# Mutations in a minibinder designed against the toxin RelE

Target, the RelE toxin of the RelE/RelB toxin-antitoxin system from Pseudomonadota: MLTTITELPEYIKRADSLLTDFERRAVIDYLAEHPLAGDVMEGTGGIRKLRWGRGSKGKSGGVRVIYYYHDQRIPLYLLTMFGKGERANLSKADRNALSRLVSILVRTALEVNHG

Starting minibinder, 94 residues: MTSYERAIKAISYIKQRPGIIRLEIDPKTGDVKFTAILPNGKSVTLVIKPKKIKVIVDGKEESEDISKENEKEVLKKFGKKVVEKLDELEKESQ

Computed backbone of the complex, before any changes:
């Protein structure tokens, strides 16, 4: 059973800037098959970071895909993305904003799935 | 709920299936649009405005007023409409 992939607004903006159409599809296909592949970011309520290579751009050309996945009953949410050379990690403000977004996703999932 | 939160709630009613959902926000109006895209490329779009919700398929739309008083019922209704429209589009491709 494949998980529905939901691209959120910031992810769309970043992916348009950082990836080709082919690479965008490749990320989606990979996460649909391997939703747990990314490492859980400590203190975020289950947000994951996936390190993704960009082929021949190799040196510092990879990206970090930031996403939320709970289980197969809930869409996988692609939250944002950044280039490896852009930053090593998210700022505190970014982490706080993502945590608030995840709170909405979790609350909504509990309401729908328990009903 | 904000229009963004309303969109997430509507998405949560959609049955898990192969495909992609794209969620977009108009920066000027704050209108929230999500588009559910099937593997065959056909799509269903839901537009959530502060006081109106619309579902759009092939340029044809259905809409309803939405308020804090009815938002739970309307979001469930329109989430199910998205599923129905997606099911119809899948059958057309067979």
């Amino acid at each position: 059973m494949l998980t529905t992939i939901t691209e959120l607004p910031e992810y769309i903006k970043r992916a348009d800037s950082l990836l080709t159409d082919f690479e965008r599809r490749a990320v989606i296909d990979y996460l649909a098959e391997h939703p747990l592949a990314g490492d859980v970011m400590e203190g975020t309520g289950g947000i994951r970071k996936l390190r993704w290579g960009r082929g021949s751009k190799g040196k510092s050309g990879g990206v970090r895909v930031i996403y939320y996945y709970h289980d197969q009953r809930i869409p996988l949410y692609l939250l944002t993305m950044f280039g490896k050379g852009e930053r090593a990690n998210l700022s505190k403000a970014d982490r706080n904003a993502l945590s608030r977004l995840v709170s909405i996703l979790v609350r909504t999932a509990l309401e729908v799935n328990h009903g | 709920m904000t229009s963004y939160e309303r969109a997430i709630k509507a998405i949560s009613y959609i049955k898990q299936r192969p495909g992609i959902i794209r969620l977009e926000i108009d920066p000027k109006t704050g209108d929230v649009k999500f588009t559910a895209i099937l593997p065959n490329g056909k799509s269903v779009t839901l537009v959530i405005k502060p006081k109106k919700i619309k579902v759009i398929v092939d340029g044809k739309e259905e809409s309803e007023d939405i308020s804090k008083e009815n938002e739970k019922e309307v979001l469930k209704k329109f989430g199910k409409k998205v599923v129905e429209k997606l099911d119809e589009l899948e059958k057309e491709s067979q």

In the starting design, the binder's first strand paired with the target strand at I5 and E7. Its first helix lay along target L101, L105, T108 and V112, and the connecting loop reached target T4. All structures and outcomes here are computed predictions that have not been tested experimentally.

## I20K+L23K

In the binder's first strand, I20 touched target E7 and I28, while L23 paired with the backbone of target E7 and rested on L8 and P9. Our model estimated that I20K+L23K greatly diminished binding. No reliable complex emerged, perhaps because charged lysines suited these largely nonpolar contacts poorly.

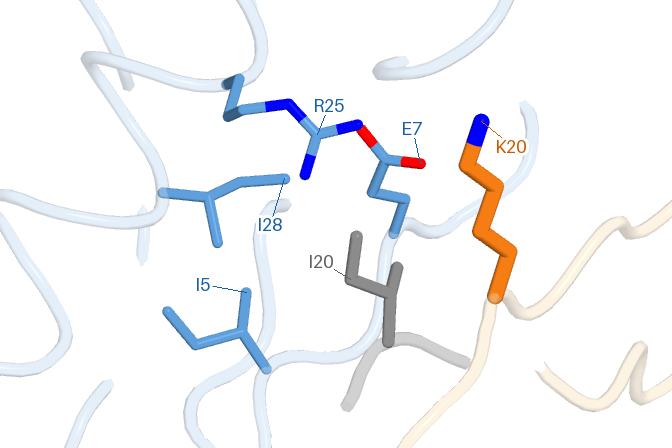
I20K near target I5, E7, R25 and I28, with the old side chain gray, the new one orange and target residues blue. Dashes in these pictures mark polar contacts in a single prediction; only those that persist from model to model count as bonds in the text.

## K9F+I20T

Binder K9, in the first helix, touched target T108 and formed a salt bridge with E111; binder I20 met target E7 and I28. Predicted affinity after K9F+I20T stood about level with that of the running best, which was retained. F9 lay against target T108, E111 and V112, and T20 kept only I28. Binder K72 now paired with target E111, possibly offsetting the lost salt bridge.

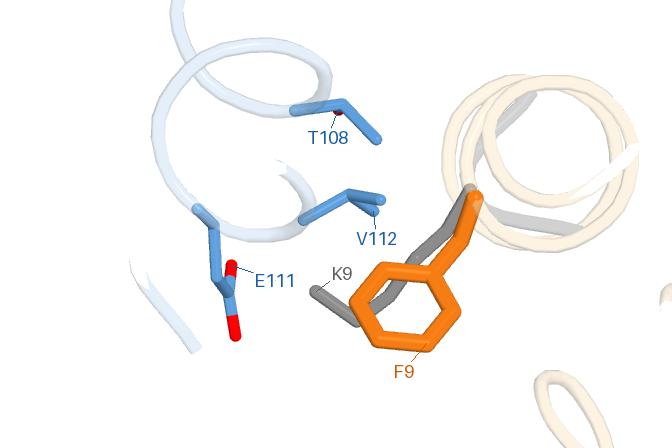
K9F with target T108, E111 and V112.

## I8H+R22N

Binder I8 rested on target L105 and T108. Binder R22 formed a salt bridge with target E7 and touched I12, close to the like-charged R24. The predicted outcome of I8H+R22N for target engagement was a large loss. The mutant could not be placed reliably; added polarity between the helices or the missing charge pair could have been responsible.

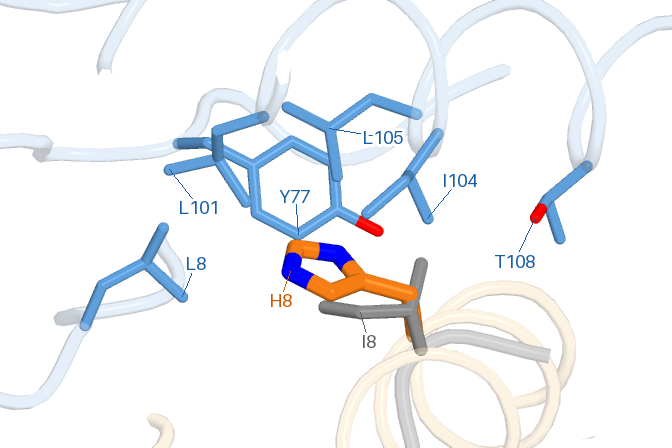
I8H, overlaid on the earlier design's pose, with target L8, Y77, L101, I104, L105 and T108.

## K15F+V32G

Binder loop residue K15 grazed target T4, and V32, in the binder's second strand, had no lasting target contact. Our model estimated that K15F+V32G diminished binding. F15 made a backbone hydrogen bond to target T4 and spread over Q72 to P75, but binder Q16 and I20 lost contacts. The ring may have crowded the loop, or glycine may have destabilized the sheet.

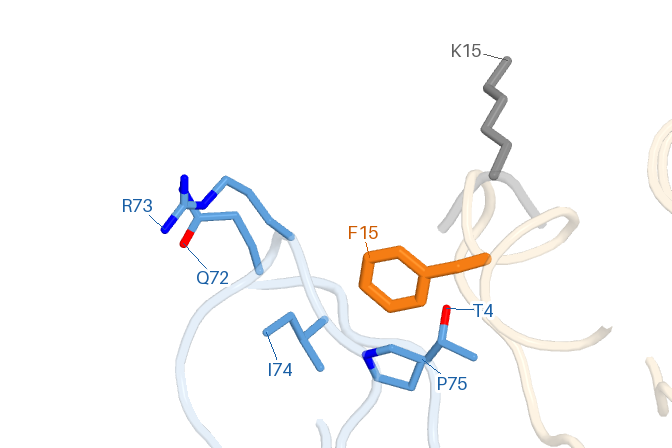
K15F with target T4, Q72, R73, I74 and P75.

## P18N+E24Y

Binder loop residue P18 touched target L2, while strand residue E24 only brushed target P9 and I12. Predicted affinity after P18N+E24Y stood above that of the running best, and both mutations were carried forward. N18 still met target L2, and Y24 settled on I12. Binder E5 gained a salt bridge with target R107, although binder G19 lost its backbone bond to target I5. An aromatic ring probably suited I12 better than a carboxylate, but neither mutation was tested alone.

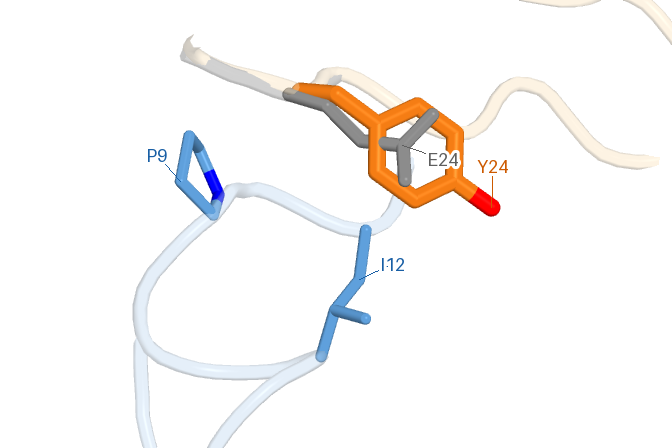
E24Y with target P9 and I12.

## Q16Y+I21Y

Binder Q16 hydrogen-bonded to target T4. Binder I21 touched target T4 and T6 and paired with the backbone of I5 and E7. The modelled outcome of Q16Y+I21Y for engagement was a loss. Y16 bonded to target T4 through its backbone, but binder R17 no longer did, and Y21 lost the bond to target I5. The bulky rings may have disturbed this end of the strand pairing.

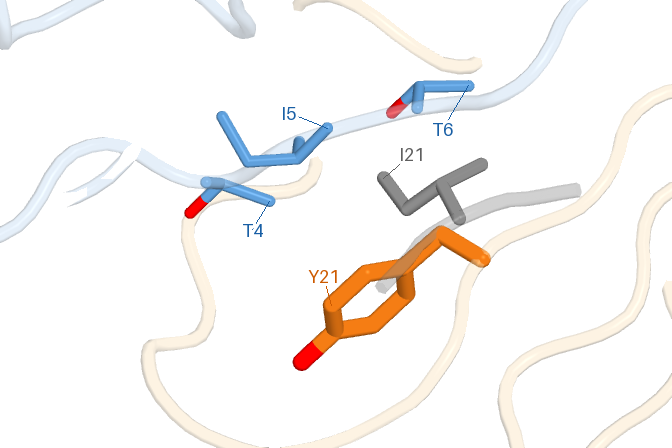
I21Y with target T4, I5 and T6.

## S12H+R17T+I20A

Binder S12 touched target V112, the backbone of binder R17 bonded to target T4, and binder I20 met target I28. Our model estimated that S12H+R17T+I20A sharply diminished binding. H12 reached target P75, A109 and V112, and A20 kept I28, but binder Q16 and T17 made no hydrogen bonds to T4. Binder Y4 also left target P9, suggesting a broader shift of the interface.

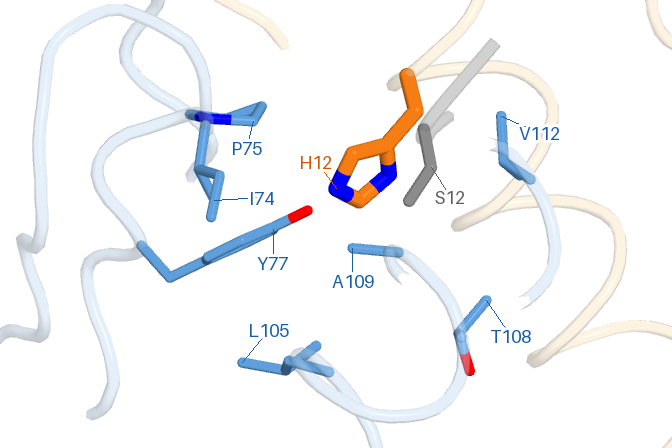
S12H with target I74, P75, Y77, L105, T108, A109 and V112.

## Y4A+L23P

Binder helix residue Y4 covered target P9 and L101; binder L23 bonded to target E7 and touched L8 and P9. Predicted affinity after Y4A+L23P stood far below that of the running best. No dependable binding arrangement was found. Proline lacks the amide hydrogen used in strand pairing and alanine cannot fill a ring's space, so both may have contributed.

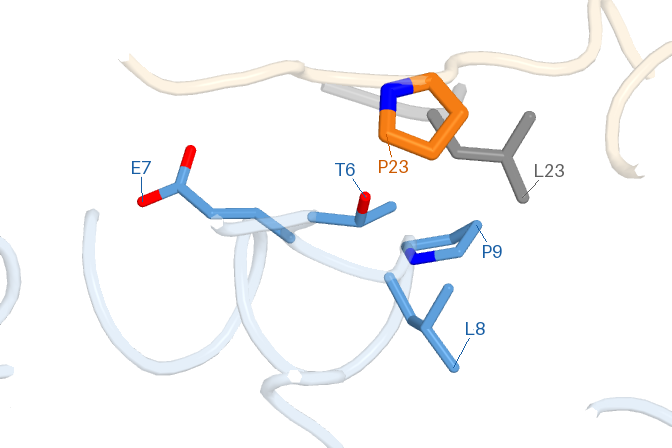
L23P with target T6, E7, L8 and P9.

## I8M+I20T

Binder I8 sat against target L105 and T108, and binder I20 against target I28. The computed outcome of I8M+I20T for engagement was a large loss. The mutant's position on RelE was uncertain. Because I20T had been tolerated alongside K9F, the longer, more flexible methionine was the likelier cause, though the backgrounds differed.

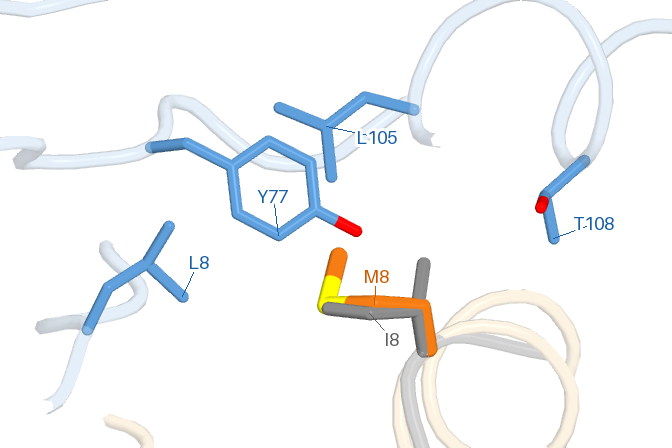
I8M, overlaid on the earlier design's pose, with target L8, Y77, L105 and T108.

## I8V+R17D

Binder I8 contacted target L105 and T108, and binder R17 made a backbone hydrogen bond to target T4. Our model estimated that I8V+R17D diminished binding. V8 kept both helix contacts, whereas D17 merely skimmed target L2, and binder Q16 and I21 lost interactions with T4. This pointed toward the loop mutation without clearing the smaller valine.

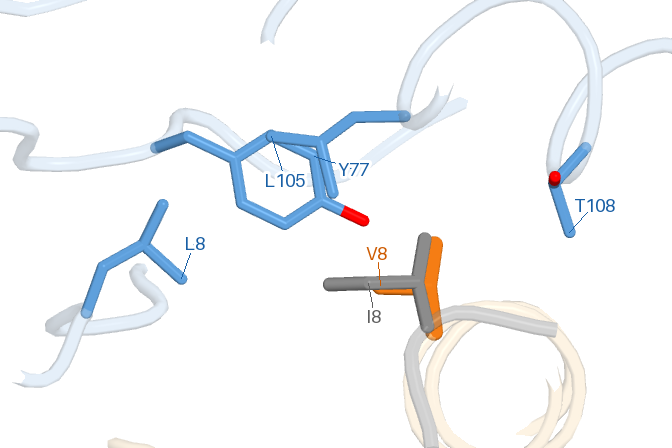
I8V with target L8, Y77, L105 and T108.

## E5Y+Y13W+R22I

Binder E5 and R22 formed salt bridges with target R107 and E7, respectively, and binder Y13 touched target V112. Expected affinity after E5Y+Y13W+R22I stood far below that of the running best. The model found no convincing complex. Removing both charge pairs was a plausible cause, though tryptophan's bulk could also have mattered.

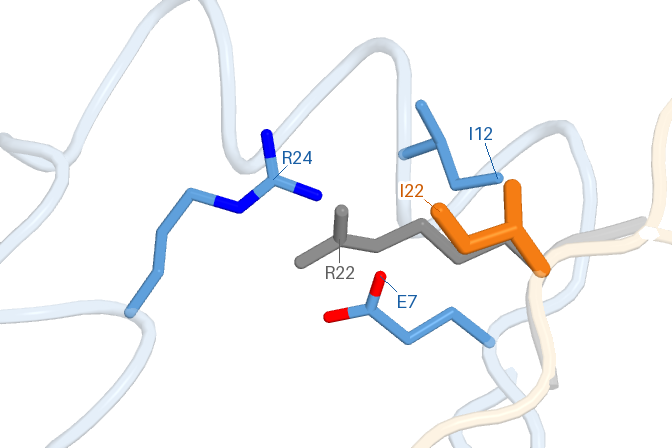
R22I, overlaid on the earlier design's pose, with target E7, I12 and R24.

## R17I+L23M

Binder R17 held target T4 through its backbone, while binder L23 paired with target E7 and lay on L8 and P9. The predicted outcome of R17I+L23M for engagement was an improvement, and this mutant became the running best. I17 kept the backbone bond and added packing against target T4; M23 retained leucine's contacts. Binder I8 gained target Y77, and binder I11 gained T6 and P75. The added packing apparently outweighed the loss of binder Q16's hydrogen bonds to T4.

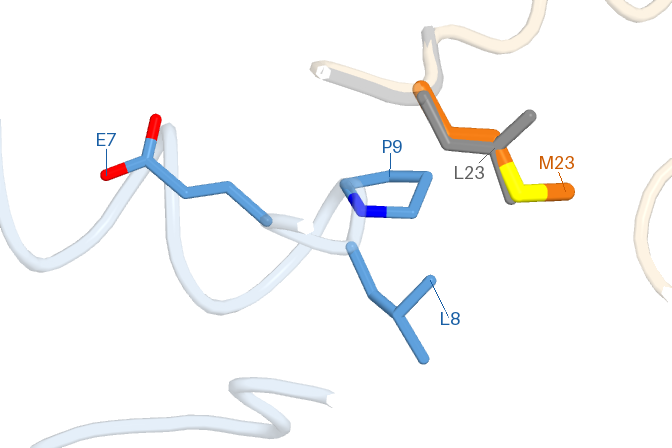
L23M with target E7, L8 and P9.

## S12N+Y13H+Y24F

Binder S12 and Y13 both touched target V112, and binder Y24 rested on target I12. Our model estimated that S12N+Y13H+Y24F boosted binding, and all three mutations were kept. N12 hydrogen-bonded to target Y77 and T108 while touching I74 and V112. H13 made no lasting contact, F24 stayed on target I12, and binder M1 gained target I104. An amide reaching both target hydroxyls offered a likely explanation, although S12N was never isolated.

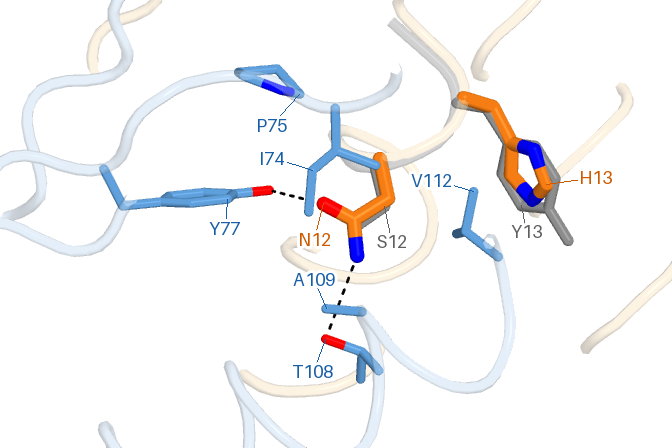
S12N and Y13H with target I74, P75, Y77, T108, A109 and V112.

## I11T+Q16R

Binder helix residue I11 nestled against target T6, P75 and Y77, and binder Q16 touched target M1. Predicted affinity after I11T+Q16R stood far below that of the running best. T11 made no steady contact, R16 only grazed target L2 and T4, and binder N12 lost its bond to target T108. The smaller, more polar threonine probably left this patch underfilled, though arginine may have shared the blame.

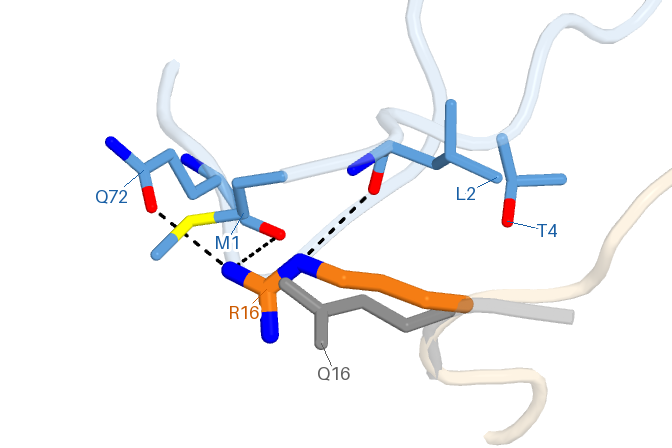
Q16R with target M1, L2, T4 and Q72.

## Y4F+F24D

Binder Y4 lay on target P9 and L101, and binder F24 on target I12. The modelled outcome of Y4F+F24D for engagement was a loss. F4 kept target L101 but traded P9 for I104, which binder M1 no longer touched. D24 lost target I12 and scarcely reached P9. Like the original glutamate, aspartate seemed ill suited to this nonpolar spot, although Y4F may also have contributed.

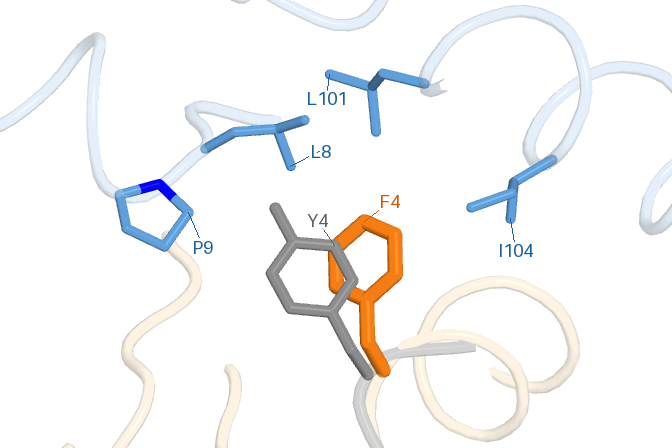
Y4F with target L8, P9, L101 and I104.

## E5Q+I21Y

Binder E5 touched target I104 and paired with R107; binder I21 lay along target T4 to E7. Our model estimated that E5Q+I21Y greatly diminished binding. Neutral Q5 only brushed target T108, and Y21 kept T4 but lost its backbone bonds. Strand pairing had now suffered in both I21Y mutants, suggesting that tyrosine fitted poorly here, and the missing salt bridge may have deepened the loss.

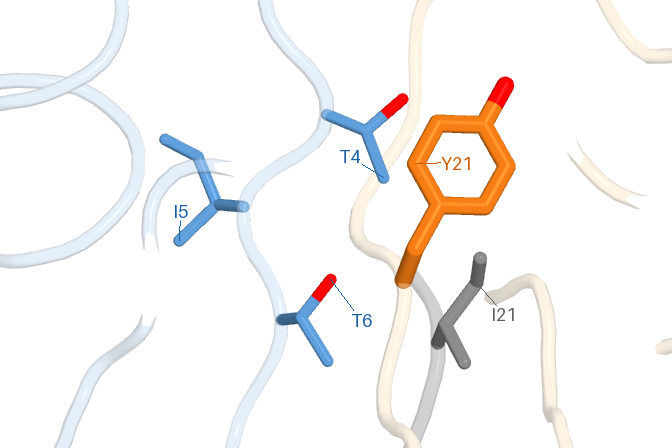
I21Y with target T4, I5 and T6.

## I14K+I20V

Binder loop residue I14 made only glancing contact with target P75, and binder I20 touched target I28. Computed affinity after I14K+I20V stood far below that of the running best. K14 grazed target R73, and V20 touched target I5 and I28. These local contacts did not explain so large a drop, though farther away binder M1, Y4 and E5 lost interactions with target I104, P9 and R107, respectively.

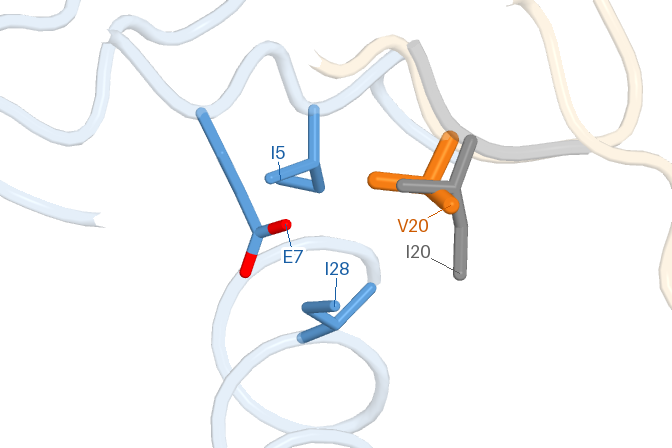
I20V with target I5, E7 and I28.

## Y4G+M23S

Binder Y4 covered target P9 and L101, while binder M23 bonded to target E7 and met L8 and P9. The predicted outcome of Y4G+M23S for engagement was a large loss. As with Y4A+L23P, no trustworthy complex formed in the model, probably because the small replacements left the surface around target P9 uncovered.

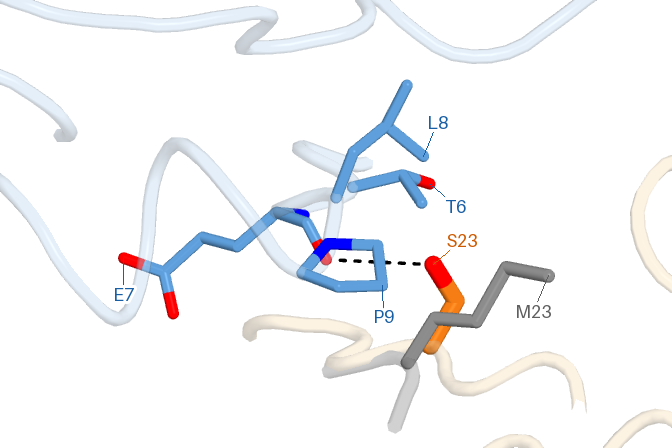
M23S with target T6, E7, L8 and P9.

## S12N+Y13H+R17I+P18N+L23M+E24F

The best design overall carried these six changes from the start and was predicted to bind far better, with a confidently modelled interface.

Its sequence: MTSYERAIKAINHIKQINGIIRMFIDPKTGDVKFTAILPNGKSVTLVIKPKKIKVIVDGKEESEDISKENEKEVLKKFGKKVVEKLDELEKESQ

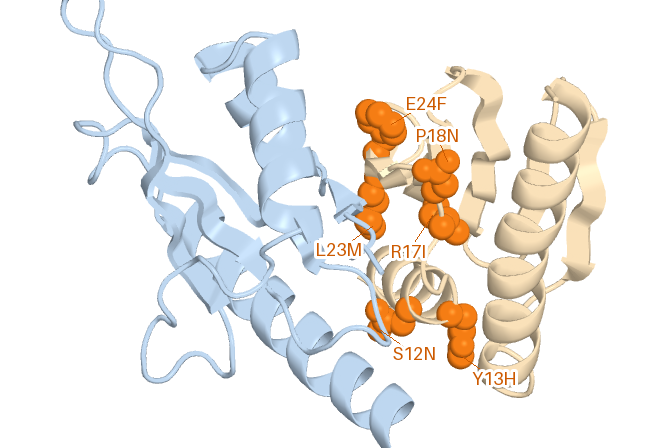
The final complex, with the target pale blue, the binder pale orange and side chains that differ from the start as orange spheres.

## What RelE wants from a binder

The predictions favored a binder strand paired with target I5 and E7 through the backbones of binder positions 21 and 23. Along it, they favored isoleucine at 21, arginine at 22 opposite target E7, methionine or leucine at 23 over target L8 and P9, and an aromatic ring at 24 against target I12. In the preceding loop, they favored a backbone bond from position 17 to target T4, with isoleucine adding packing.

On the binder helix, they favored Y4 over target P9 and L101, E5 opposite target R107, I8 against target L105 and T108, I11 against target T6, P75 and Y77, and N12 bonding to target Y77 and T108.

They disfavored mutants with tyrosine at binder position 21, lysine, proline or serine at 23, an acid at 24, tiny residues at 4, small polar residues at 11 or 17, replacements for I8, or no charge at 5 or 22. Because every mutant combined mutations, these preferences for single positions remain inferences.